# Mutating a nanobody against an Acidobacteriota PH domain-containing protein

The target was a PH domain-containing protein from unclassified Acidobacteriota, possibly just one domain of it.

Target sequence: MIQNDLELKCTQERIAWLESLVAQFRVSVPPENFPAMAEGYLAEIEKMHDEVMEYLKNPANQPLPAEAA

Starting nanobody, numbered sequentially along the chain: QVQLVESGGGLVQAGGSLRLSCAASERISHYYAMGWFRQAPGKEREFVAAIRILRSRTDYADSVKGRFTISRDNNKNTISLQMNSLKPEDTAVYYCAAAILSGSYDSESEYDHWGQGTQVTVSS

In silico complex, binder last:
Amino acid sequence: MIQNDLELKCTQERIAWLESLVAQFRVSVPPENFPAMAEGYLAEIEKMHDEVMEYLKNPANQPLPAEAA
Amino acid sequence: QVQLVESGGGLVQAGGSLRLSCAASERISHYYAMGWFRQAPGKEREFVAAIRILRSRTDYADSVKGRFTISRDNNKNTISLQMNSLKPEDTAVYYCAAAILSGSYDSESEYDHWGQGTQVTVSS
Repeated sequence: MIQNDLELKCTQERIAWLESLVAQFRVSVPPENFPAMAEGYLAEIEKMHDEVMEYLKNPANQPLPAEAA
Repeated sequence: QVQLVESGGGLVQAGGSLRLSCAASERISHYYAMGWFRQAPGKEREFVAAIRILRSRTDYADSVKGRFTISRDNNKNTISLQMNSLKPEDTAVYYCAAAILSGSYDSESEYDHWGQGTQVTVSS
């Protein structure tokens, strides 16, 4: 589970990097081999994206008062 | 293509220490895990230690717990293995490996990139 904004940022960066690999596979891997090769990557991306969405549903824990002065 | 380069191997007497390093040619935060495996002559390659990169979670083979420490340095794109209290049975070629996707951190089949290995020899 993502625990803070730093982990969120790193997770989002890893998602983007994995997506770039799949995009490369779409060009370089024979079409008959692509589904099996990409399956694990796409599953990983989906899992991490779900973790990102779950984290983003919760507001940041902010101390009071905000901008009182 | 990703490259992993090990360094720090050599000859050491029993009870001594060595520090192995592994430099990656790209950001290690891209990987789910990095780790160390070793292979002694006539034996299967075996898991030694792994670190899960995003959360810095470490795992060790029972045979090395308490003696070896895996660590990472994001600024240098490296992982290291500090090996203390070395024994002759630690003699092996040590390999650095990286796993792109989540999986069993102690299974070599889960690792996608491998270094060439560095020899560690522990004399009694």

All structures and binding effects here were computed rather than measured, and they could be mistaken.

## His30Ser and Arg55Val

In the binder's CDR1 loop, His30 lay against the target's Trp17 and made a backbone hydrogen bond with its Arg14. Arg55, in CDR2, rested on the target's Met1.

Think of this pair as a large downgrade to predicted binding. The candidate had no reliable pose, so the starting design remained the incumbent. Shortening both side chains may have removed too much contact surface.

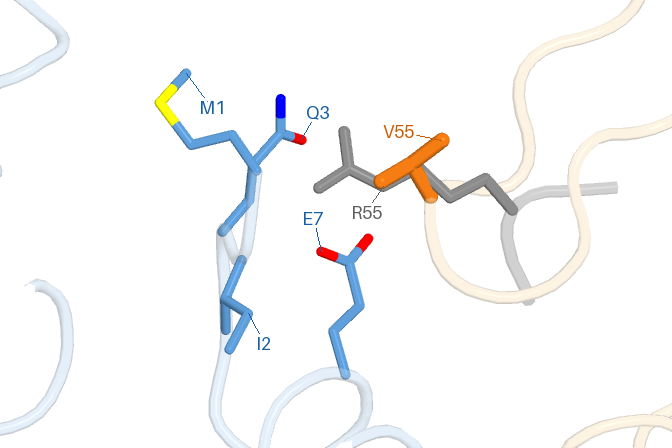
Arg55Val near the target's Met1, Ile2, Gln3 and Glu7, with the old side chain gray, the new one orange and target residues blue. In every panel, a dashed line is a polar contact in that particular model; the description keeps to bonds found in a majority of the models.

## Glu26Trp and Tyr32Arg

Both positions were in CDR1. Glu26 grazed the target's Trp17, and Tyr32 brushed its Arg14 and Glu44.

Together, the mutations impaired predicted binding and left the pose uncertain. An arginine near the target's Arg14 might have been repelled, though the bulky tryptophan could also have been responsible.

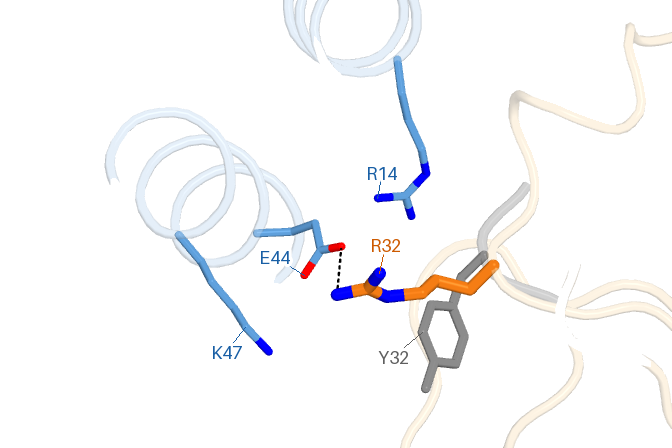
Tyr32Arg with the target's Arg14, Glu44 and Lys47.

## Tyr31Val and Ser102Pro

Tyr31, in CDR1, only skimmed the target's Arg14. Ser102, in CDR3, hydrogen-bonded to the target's Glu44 through both backbone and side chain.

Predicted affinity turned out far lower, with no dependable pose. Proline has neither a backbone NH nor a hydroxyl to offer Glu44, but the loss of the ring at 31 may also have mattered.

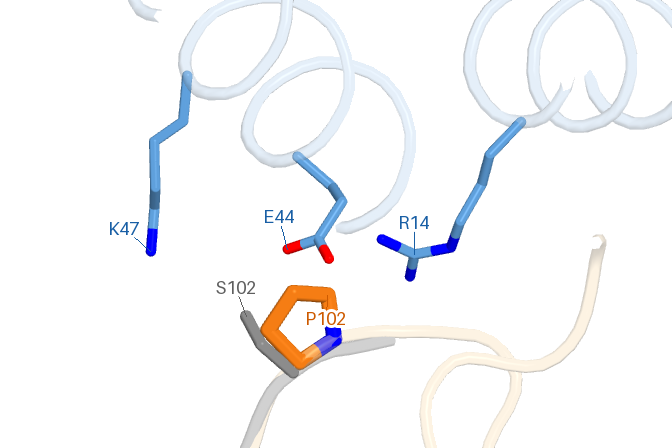
Ser102Pro, superimposed on the earlier design's pose, with the target's Arg14, Glu44 and Lys47.

## Ser102Arg

This candidate replaced only Ser102, the hydrogen-bonding partner of the target's Glu44.

The predicted verdict was an equivalent binder, and the incumbent stayed. Arginine lay along the target's Glu44 and Lys47 and formed salt bridges with Glu44 and Glu51. Those gains may have been offset by losing serine's hydrogen bonds and the contact between the binder's Leu101 and the target's Leu18.

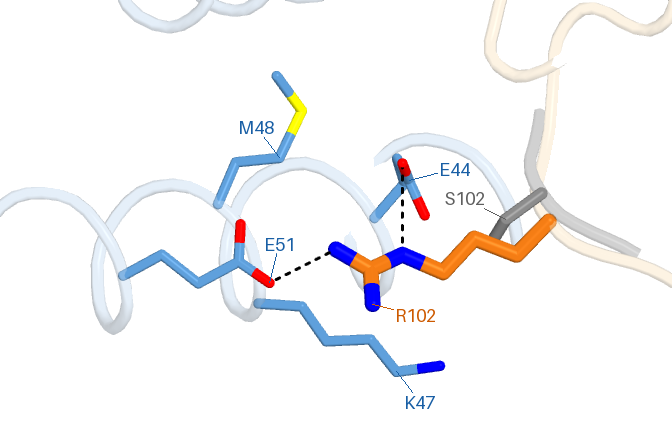
Ser102Arg with the target's Glu44, Lys47, Met48 and Glu51.

## Tyr32Lys and Leu101Pro

Tyr32 sat loosely beside the target's Arg14 and Glu44. Leu101, in CDR3, nestled among the target's helical residues Leu18, Gly40, Tyr41 and Glu44.

This pair amounted to a downgrade in predicted binding, and no convincing pose emerged. Proline may have bent the loop and left that patch uncovered, while lysine again brought positive charge near Arg14.

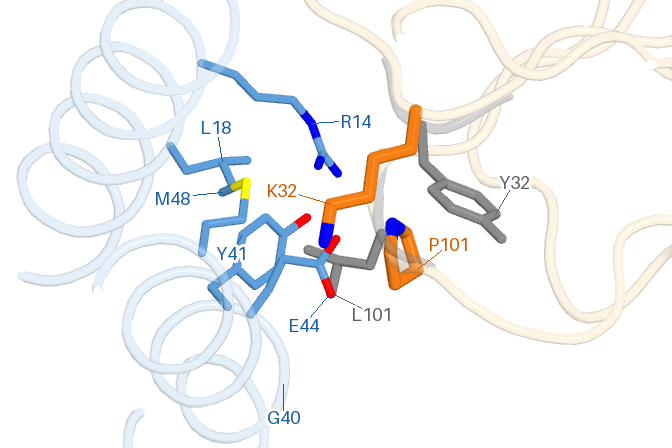
Leu101Pro and Tyr32Lys, superimposed on the earlier design's pose, with the target's Arg14, Leu18, Gly40, Tyr41, Glu44 and Met48.

## Leu101Phe and Ser102Thr

These CDR3 neighbors both met the target's Glu44, and Leu101 also reached its Leu18, Gly40 and Tyr41.

Introduced together, the mutations had little effect on predicted binding and were not kept. Phe101 retained only the Tyr41 contact, and Thr102 just grazed Glu44. Meanwhile, the binder's Ser29 settled against the target's Cys10 and Glu13 and hydrogen-bonded to the latter, perhaps making up the difference.

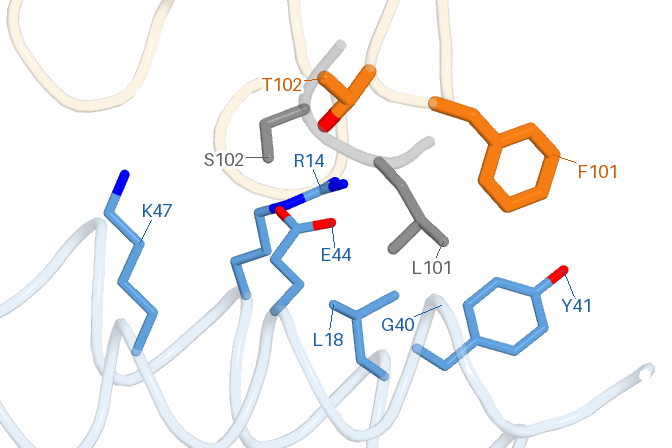
Leu101Phe and Ser102Thr with the target's Arg14, Leu18, Gly40, Tyr41, Glu44 and Lys47.

## His30Asp and Leu101Tyr

His30 had covered the target's Trp17 and bonded to its Arg14, while Leu101 occupied the patch around the target's Tyr41.

Computed affinity came out much lower, and the binder could not be placed with confidence. A short, charged aspartate was probably a poor partner for tryptophan, and tyrosine may have been too large for leucine's place.

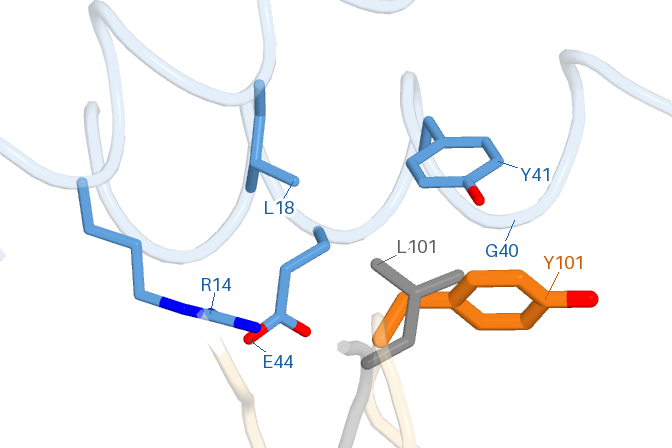
Leu101Tyr with the target's Arg14, Leu18, Gly40, Tyr41 and Glu44.

## His30Arg and Tyr31Phe

His30 leaned on the target's Trp17, and Tyr31 lightly touched its Arg14.

The verdict was a binder predicted to match the incumbent, which stayed in place. Arg30 preserved both the Trp17 contact and the backbone bond to Arg14, plausibly because its long, flat-ended side chain could cover a ring. Phe31 still only brushed Arg14, and the binder's Ser102 lost its backbone bond to the target's Glu44.

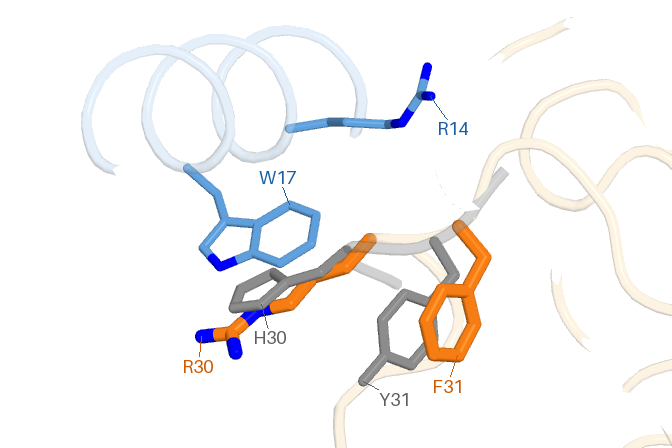
His30Arg and Tyr31Phe with the target's Arg14 and Trp17.

## Leu101Val and Ser102Tyr

Leu101 supplied CDR3's nonpolar contact around the target's Tyr41, and Ser102 its hydrogen bonds to the target's Glu44.

Think of these mutations as a predicted downgrade, with no trustworthy pose. Valine may have fallen short of the surface leucine reached, or tyrosine's rigid ring may have fitted poorly beside Glu44.

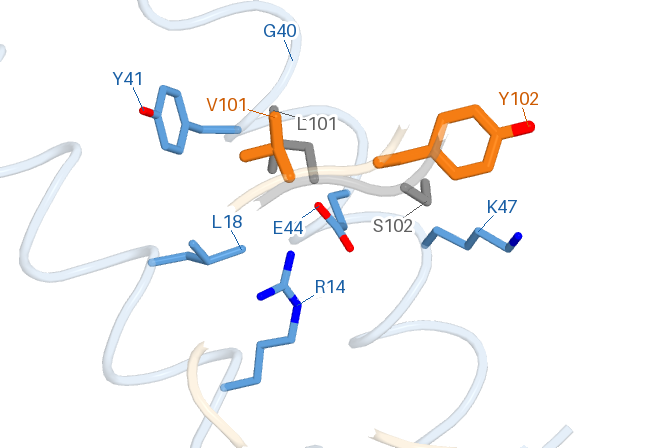
Leu101Val and Ser102Tyr with the target's Arg14, Leu18, Gly40, Tyr41, Glu44 and Lys47.

## Arg55Leu

The binder's Arg55 lay against Met1, at the start of the target chain.

On its own, this mutation impaired predicted binding and left the pose unresolved. Leucine can pair well with methionine, so the result suggested that arginine's reach or charge mattered, perhaps because the target's acidic Glu7 was nearby.

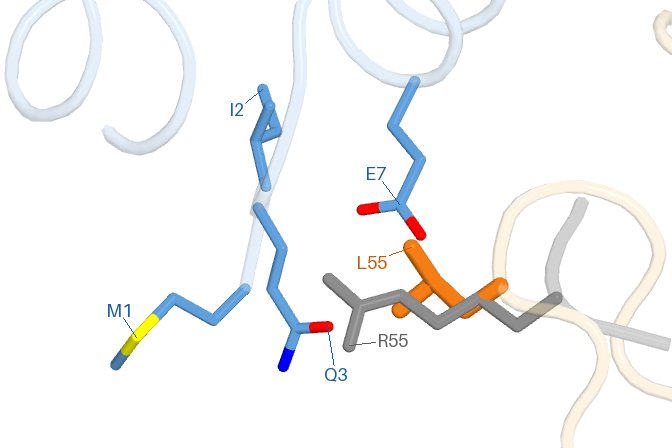
Arg55Leu with the target's Met1, Ile2, Gln3 and Glu7.

## Ser29Tyr and His30Tyr

In CDR1, Ser29 made only glancing contact with the target's Arg14. His30 bonded to that residue through the backbone and rested on the target's Trp17.

Predicted affinity turned out higher, and this candidate became the incumbent. Tyr29 lay against the target's Cys10 and Glu13 and hydrogen-bonded to Glu13. Tyr30 kept histidine's contacts and also reached Glu13. Together, the rings probably covered more of this helix, outweighing the loss of the backbone bond between the binder's Ser102 and the target's Glu44.

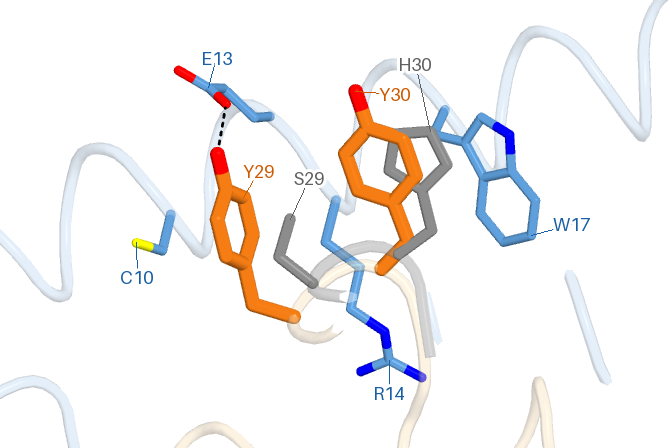
His30Tyr and Ser29Tyr with the target's Cys10, Glu13, Arg14 and Trp17.

## Leu101Phe and Ser102Arg

In the new incumbent, Leu101 touched the target's Gly40, Tyr41 and Glu44, and Ser102 retained a hydrogen bond to Glu44.

The predicted verdict was an impaired binder. Phe101 met the same residues, and Arg102 formed salt bridges with the target's Glu44 and Glu51. The binder's Tyr32 and Arg55 even gained contacts with the target's Arg14 and Glu7, respectively. The contacts did not explain the decline.

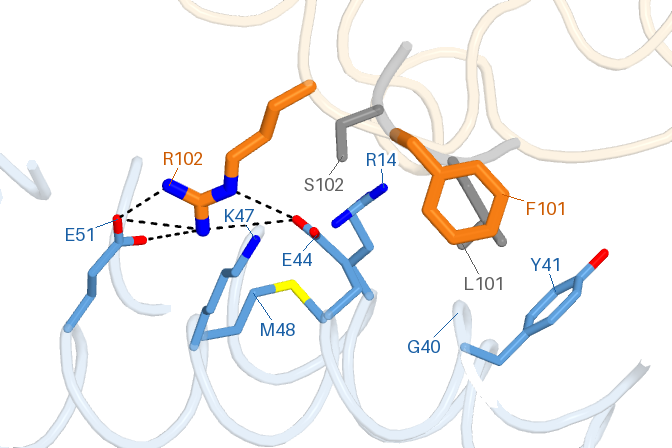
Leu101Phe and Ser102Arg with the target's Arg14, Gly40, Tyr41, Glu44, Lys47, Met48 and Glu51.

## Leu101Met

This candidate changed only Leu101, seated against the target's Gly40, Tyr41 and Glu44.

The swap was a downgrade to predicted binding. Methionine kept the same partners, and the binder's Leu54 added contact with the target's Thr11, so no lost contact accounted for it. Leucine's compact, branched shape may simply have fitted better than a flexible chain.

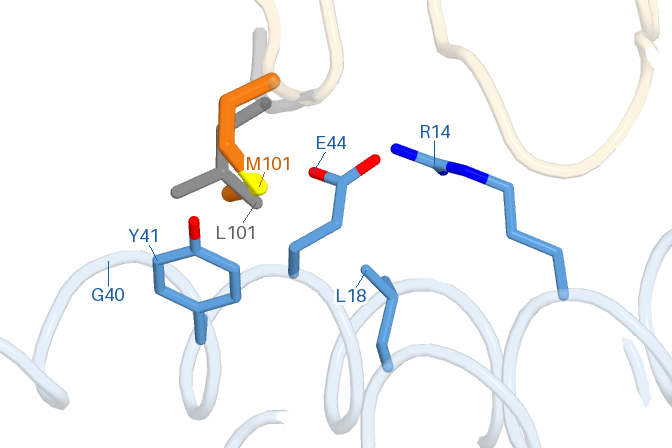
Leu101Met with the target's Arg14, Leu18, Gly40, Tyr41 and Glu44.

## Tyr32Phe and Leu54Arg

Tyr32 skimmed the target's Arg14 and Glu44, while Leu54, in CDR2, rested on its Cys10.

In combination, these mutations weakened predicted binding. Phe32 behaved much like tyrosine. Arg54 gained a salt bridge with the target's Glu51 but came close to its Arg14, where like charges probably repelled. The binder also lost Arg55's contact with the target's Met1 and Ser102's hydrogen bond to its Glu44.

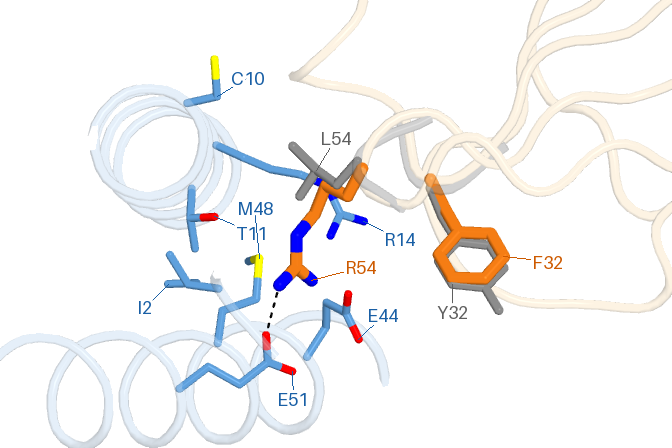
Leu54Arg and Tyr32Phe with the target's Ile2, Cys10, Thr11, Arg14, Glu44, Met48 and Glu51.

## Tyr29Trp and Leu101Trp

Tyr29 covered the target's Cys10 and Glu13, hydrogen-bonding to the latter. Leu101 sat against the target's Gly40, Tyr41 and Glu44.

Modelled affinity fell sharply. Trp29 kept the Cys10 contact and hydrogen bond but no longer lay against Glu13, while Trp101 retained leucine's partners. That modest change hardly explained the drop, though the larger rings may have fitted awkwardly.

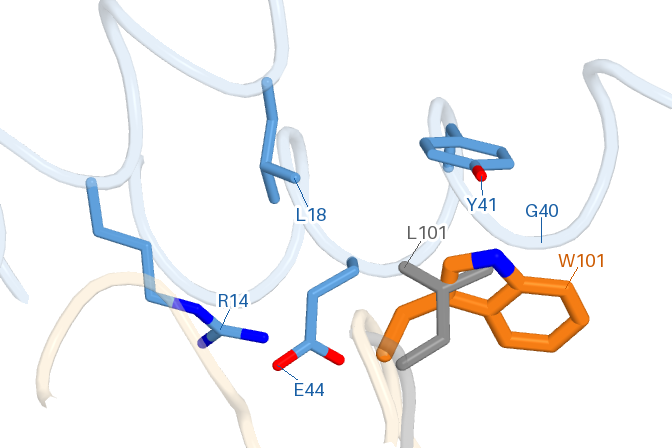
Leu101Trp with the target's Arg14, Leu18, Gly40, Tyr41 and Glu44.

## Tyr31Phe and Arg55Lys

By now, Tyr31 leaned on the target's Trp17, and Arg55 both touched its Met1 and formed a salt bridge with its Glu51.

The predicted verdict was an improved binder, which took over as incumbent. Phe31 stayed on Trp17, and Lys55 kept the salt bridge while leaving Met1. The contacts offered no clear reason for the gain, although lysine preserved the positive charge that valine and leucine had removed.

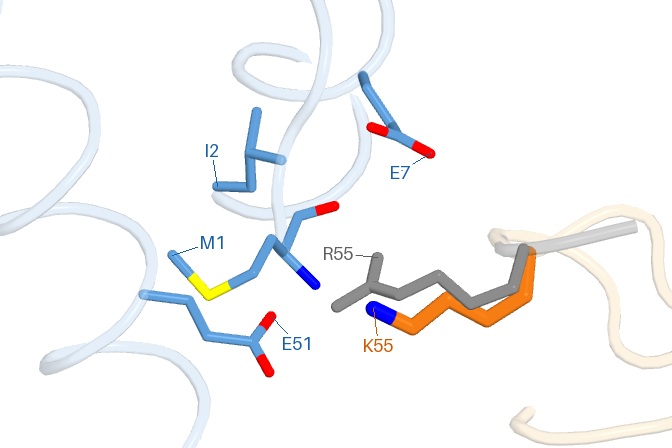
Arg55Lys with the target's Met1, Ile2, Glu7 and Glu51.

## Phe31Leu and Leu54Pro

Phe31 rested on the target's Trp17, and Leu54 on its Cys10.

Think of this pair as a large predicted downgrade. Leu31 merely brushed the target's Arg14, and Pro54 its Glu7. The binder's Ile100 also lost the target's Tyr41, although Lys55 picked up its Met1. Giving up nonpolar contacts across all the CDR loops probably explained the cost.

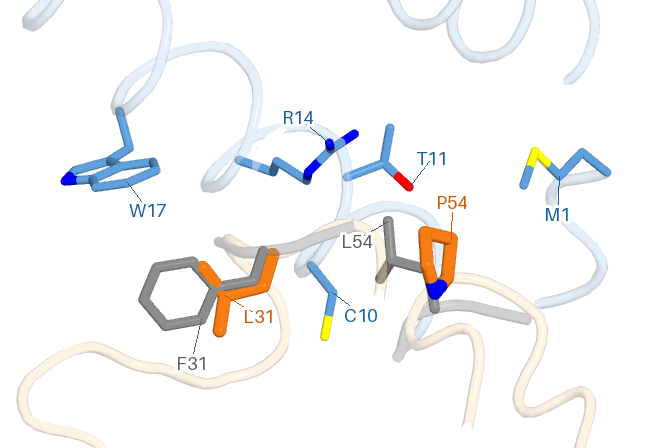
Leu54Pro and Phe31Leu with the target's Met1, Cys10, Thr11, Arg14 and Trp17.

## Tyr32Leu and Ile100Lys

Tyr32 lay loosely by the target's Arg14 and Glu44. Ile100, in CDR3, contacted the target's Trp17 and Tyr41 and made a backbone hydrogen bond with Arg14.

These mutations severely impaired predicted binding, leaving no credible pose. Lysine would have put a charge into a nonpolar contact next to Arg14, though losing the ring at 32 may have contributed.

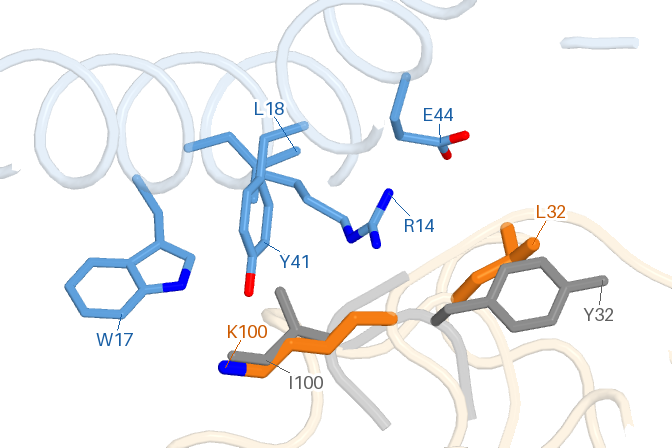
Ile100Lys and Tyr32Leu with the target's Arg14, Trp17, Leu18, Tyr41 and Glu44.

## Ser56Gly

Ser56, in CDR2, had no lasting contact with the target.

Predicted affinity turned out higher, making this candidate the incumbent. Glycine made no steady contact either, but its neighbors changed partners. The binder's Leu54 left the target's Cys10, Lys55 gave up its salt bridge to the target's Glu51, and both settled against the target's Glu7. Glycine's backbone freedom probably let the loop adopt a more favorable shape.

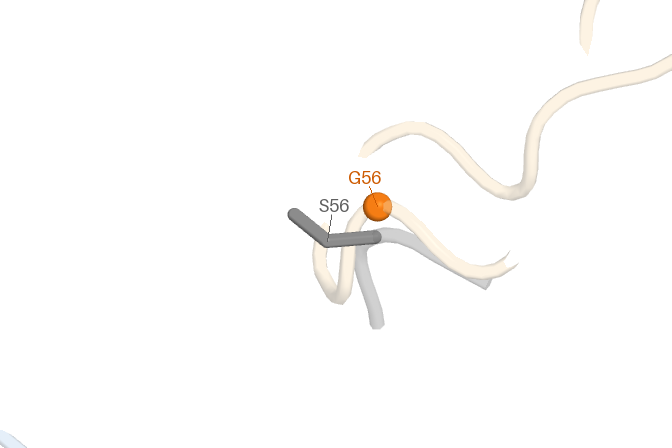
Ser56Gly, with no target residue near enough to be drawn.

## What the predictions favored

That last candidate was the best overall, carrying Ser29Tyr, His30Tyr, Tyr31Phe, Arg55Lys and Ser56Gly. It was predicted to bind far better than the starting design, with a confidently modelled interface.

Final sequence: QVQLVESGGGLVQAGGSLRLSCAASERIYYFYAMGWFRQAPGKEREFVAAIRILKGRTDYADSVKGRFTISRDNNKNTISLQMNSLKPEDTAVYYCAAAILSGSYDSESEYDHWGQGTQVTVSS

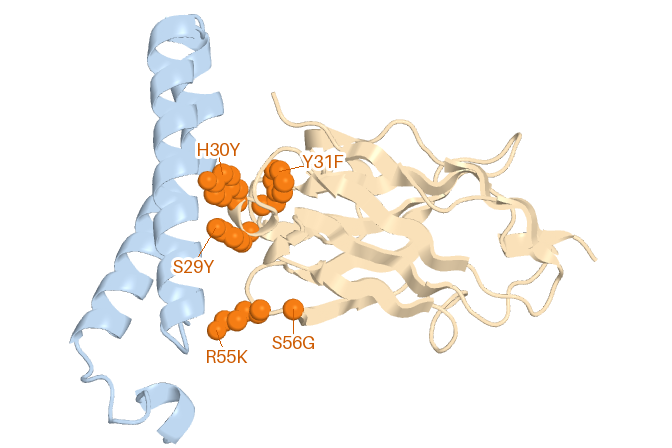
The whole final complex, with the target pale blue, the binder pale orange and side chains that differ from the start shown as orange spheres.

The predictions favored aromatic CDR1 side chains along the target's helix from Cys10 to Trp17. The binder's Tyr29 hydrogen-bonded to Glu13, while its Tyr30 and Phe31 gathered around Trp17 with Ile100 and the framework's Val2. Backbone bonds from binder positions 30 and 100 held the target's Arg14.

In CDR3, they favored medium-sized nonpolar residues: Ile100 against the target's Trp17 and Tyr41, and Leu101 against its Gly40, Tyr41 and Glu44. No candidate that replaced Leu101 came out ahead. Ser102 sufficed as a partner for Glu44, and arginine's salt bridges brought no predicted gain.

In CDR2, they favored leucine at 54, a positive charge at 55 and glycine at 56. The binder's Lys55 ended up forming a salt bridge with the target's Glu7 and a hydrogen bond with the backbone of its Met1.

The predictions argued against a nonpolar residue at binder position 55 and methionine at 101. More tentatively, since these came in pairs, they disfavored prolines in the contact loops, small residues at 30, losing the ring at 31, replacing Tyr32, oversized rings at 101, and positive charge at 54 or 100, close to the target's Arg14.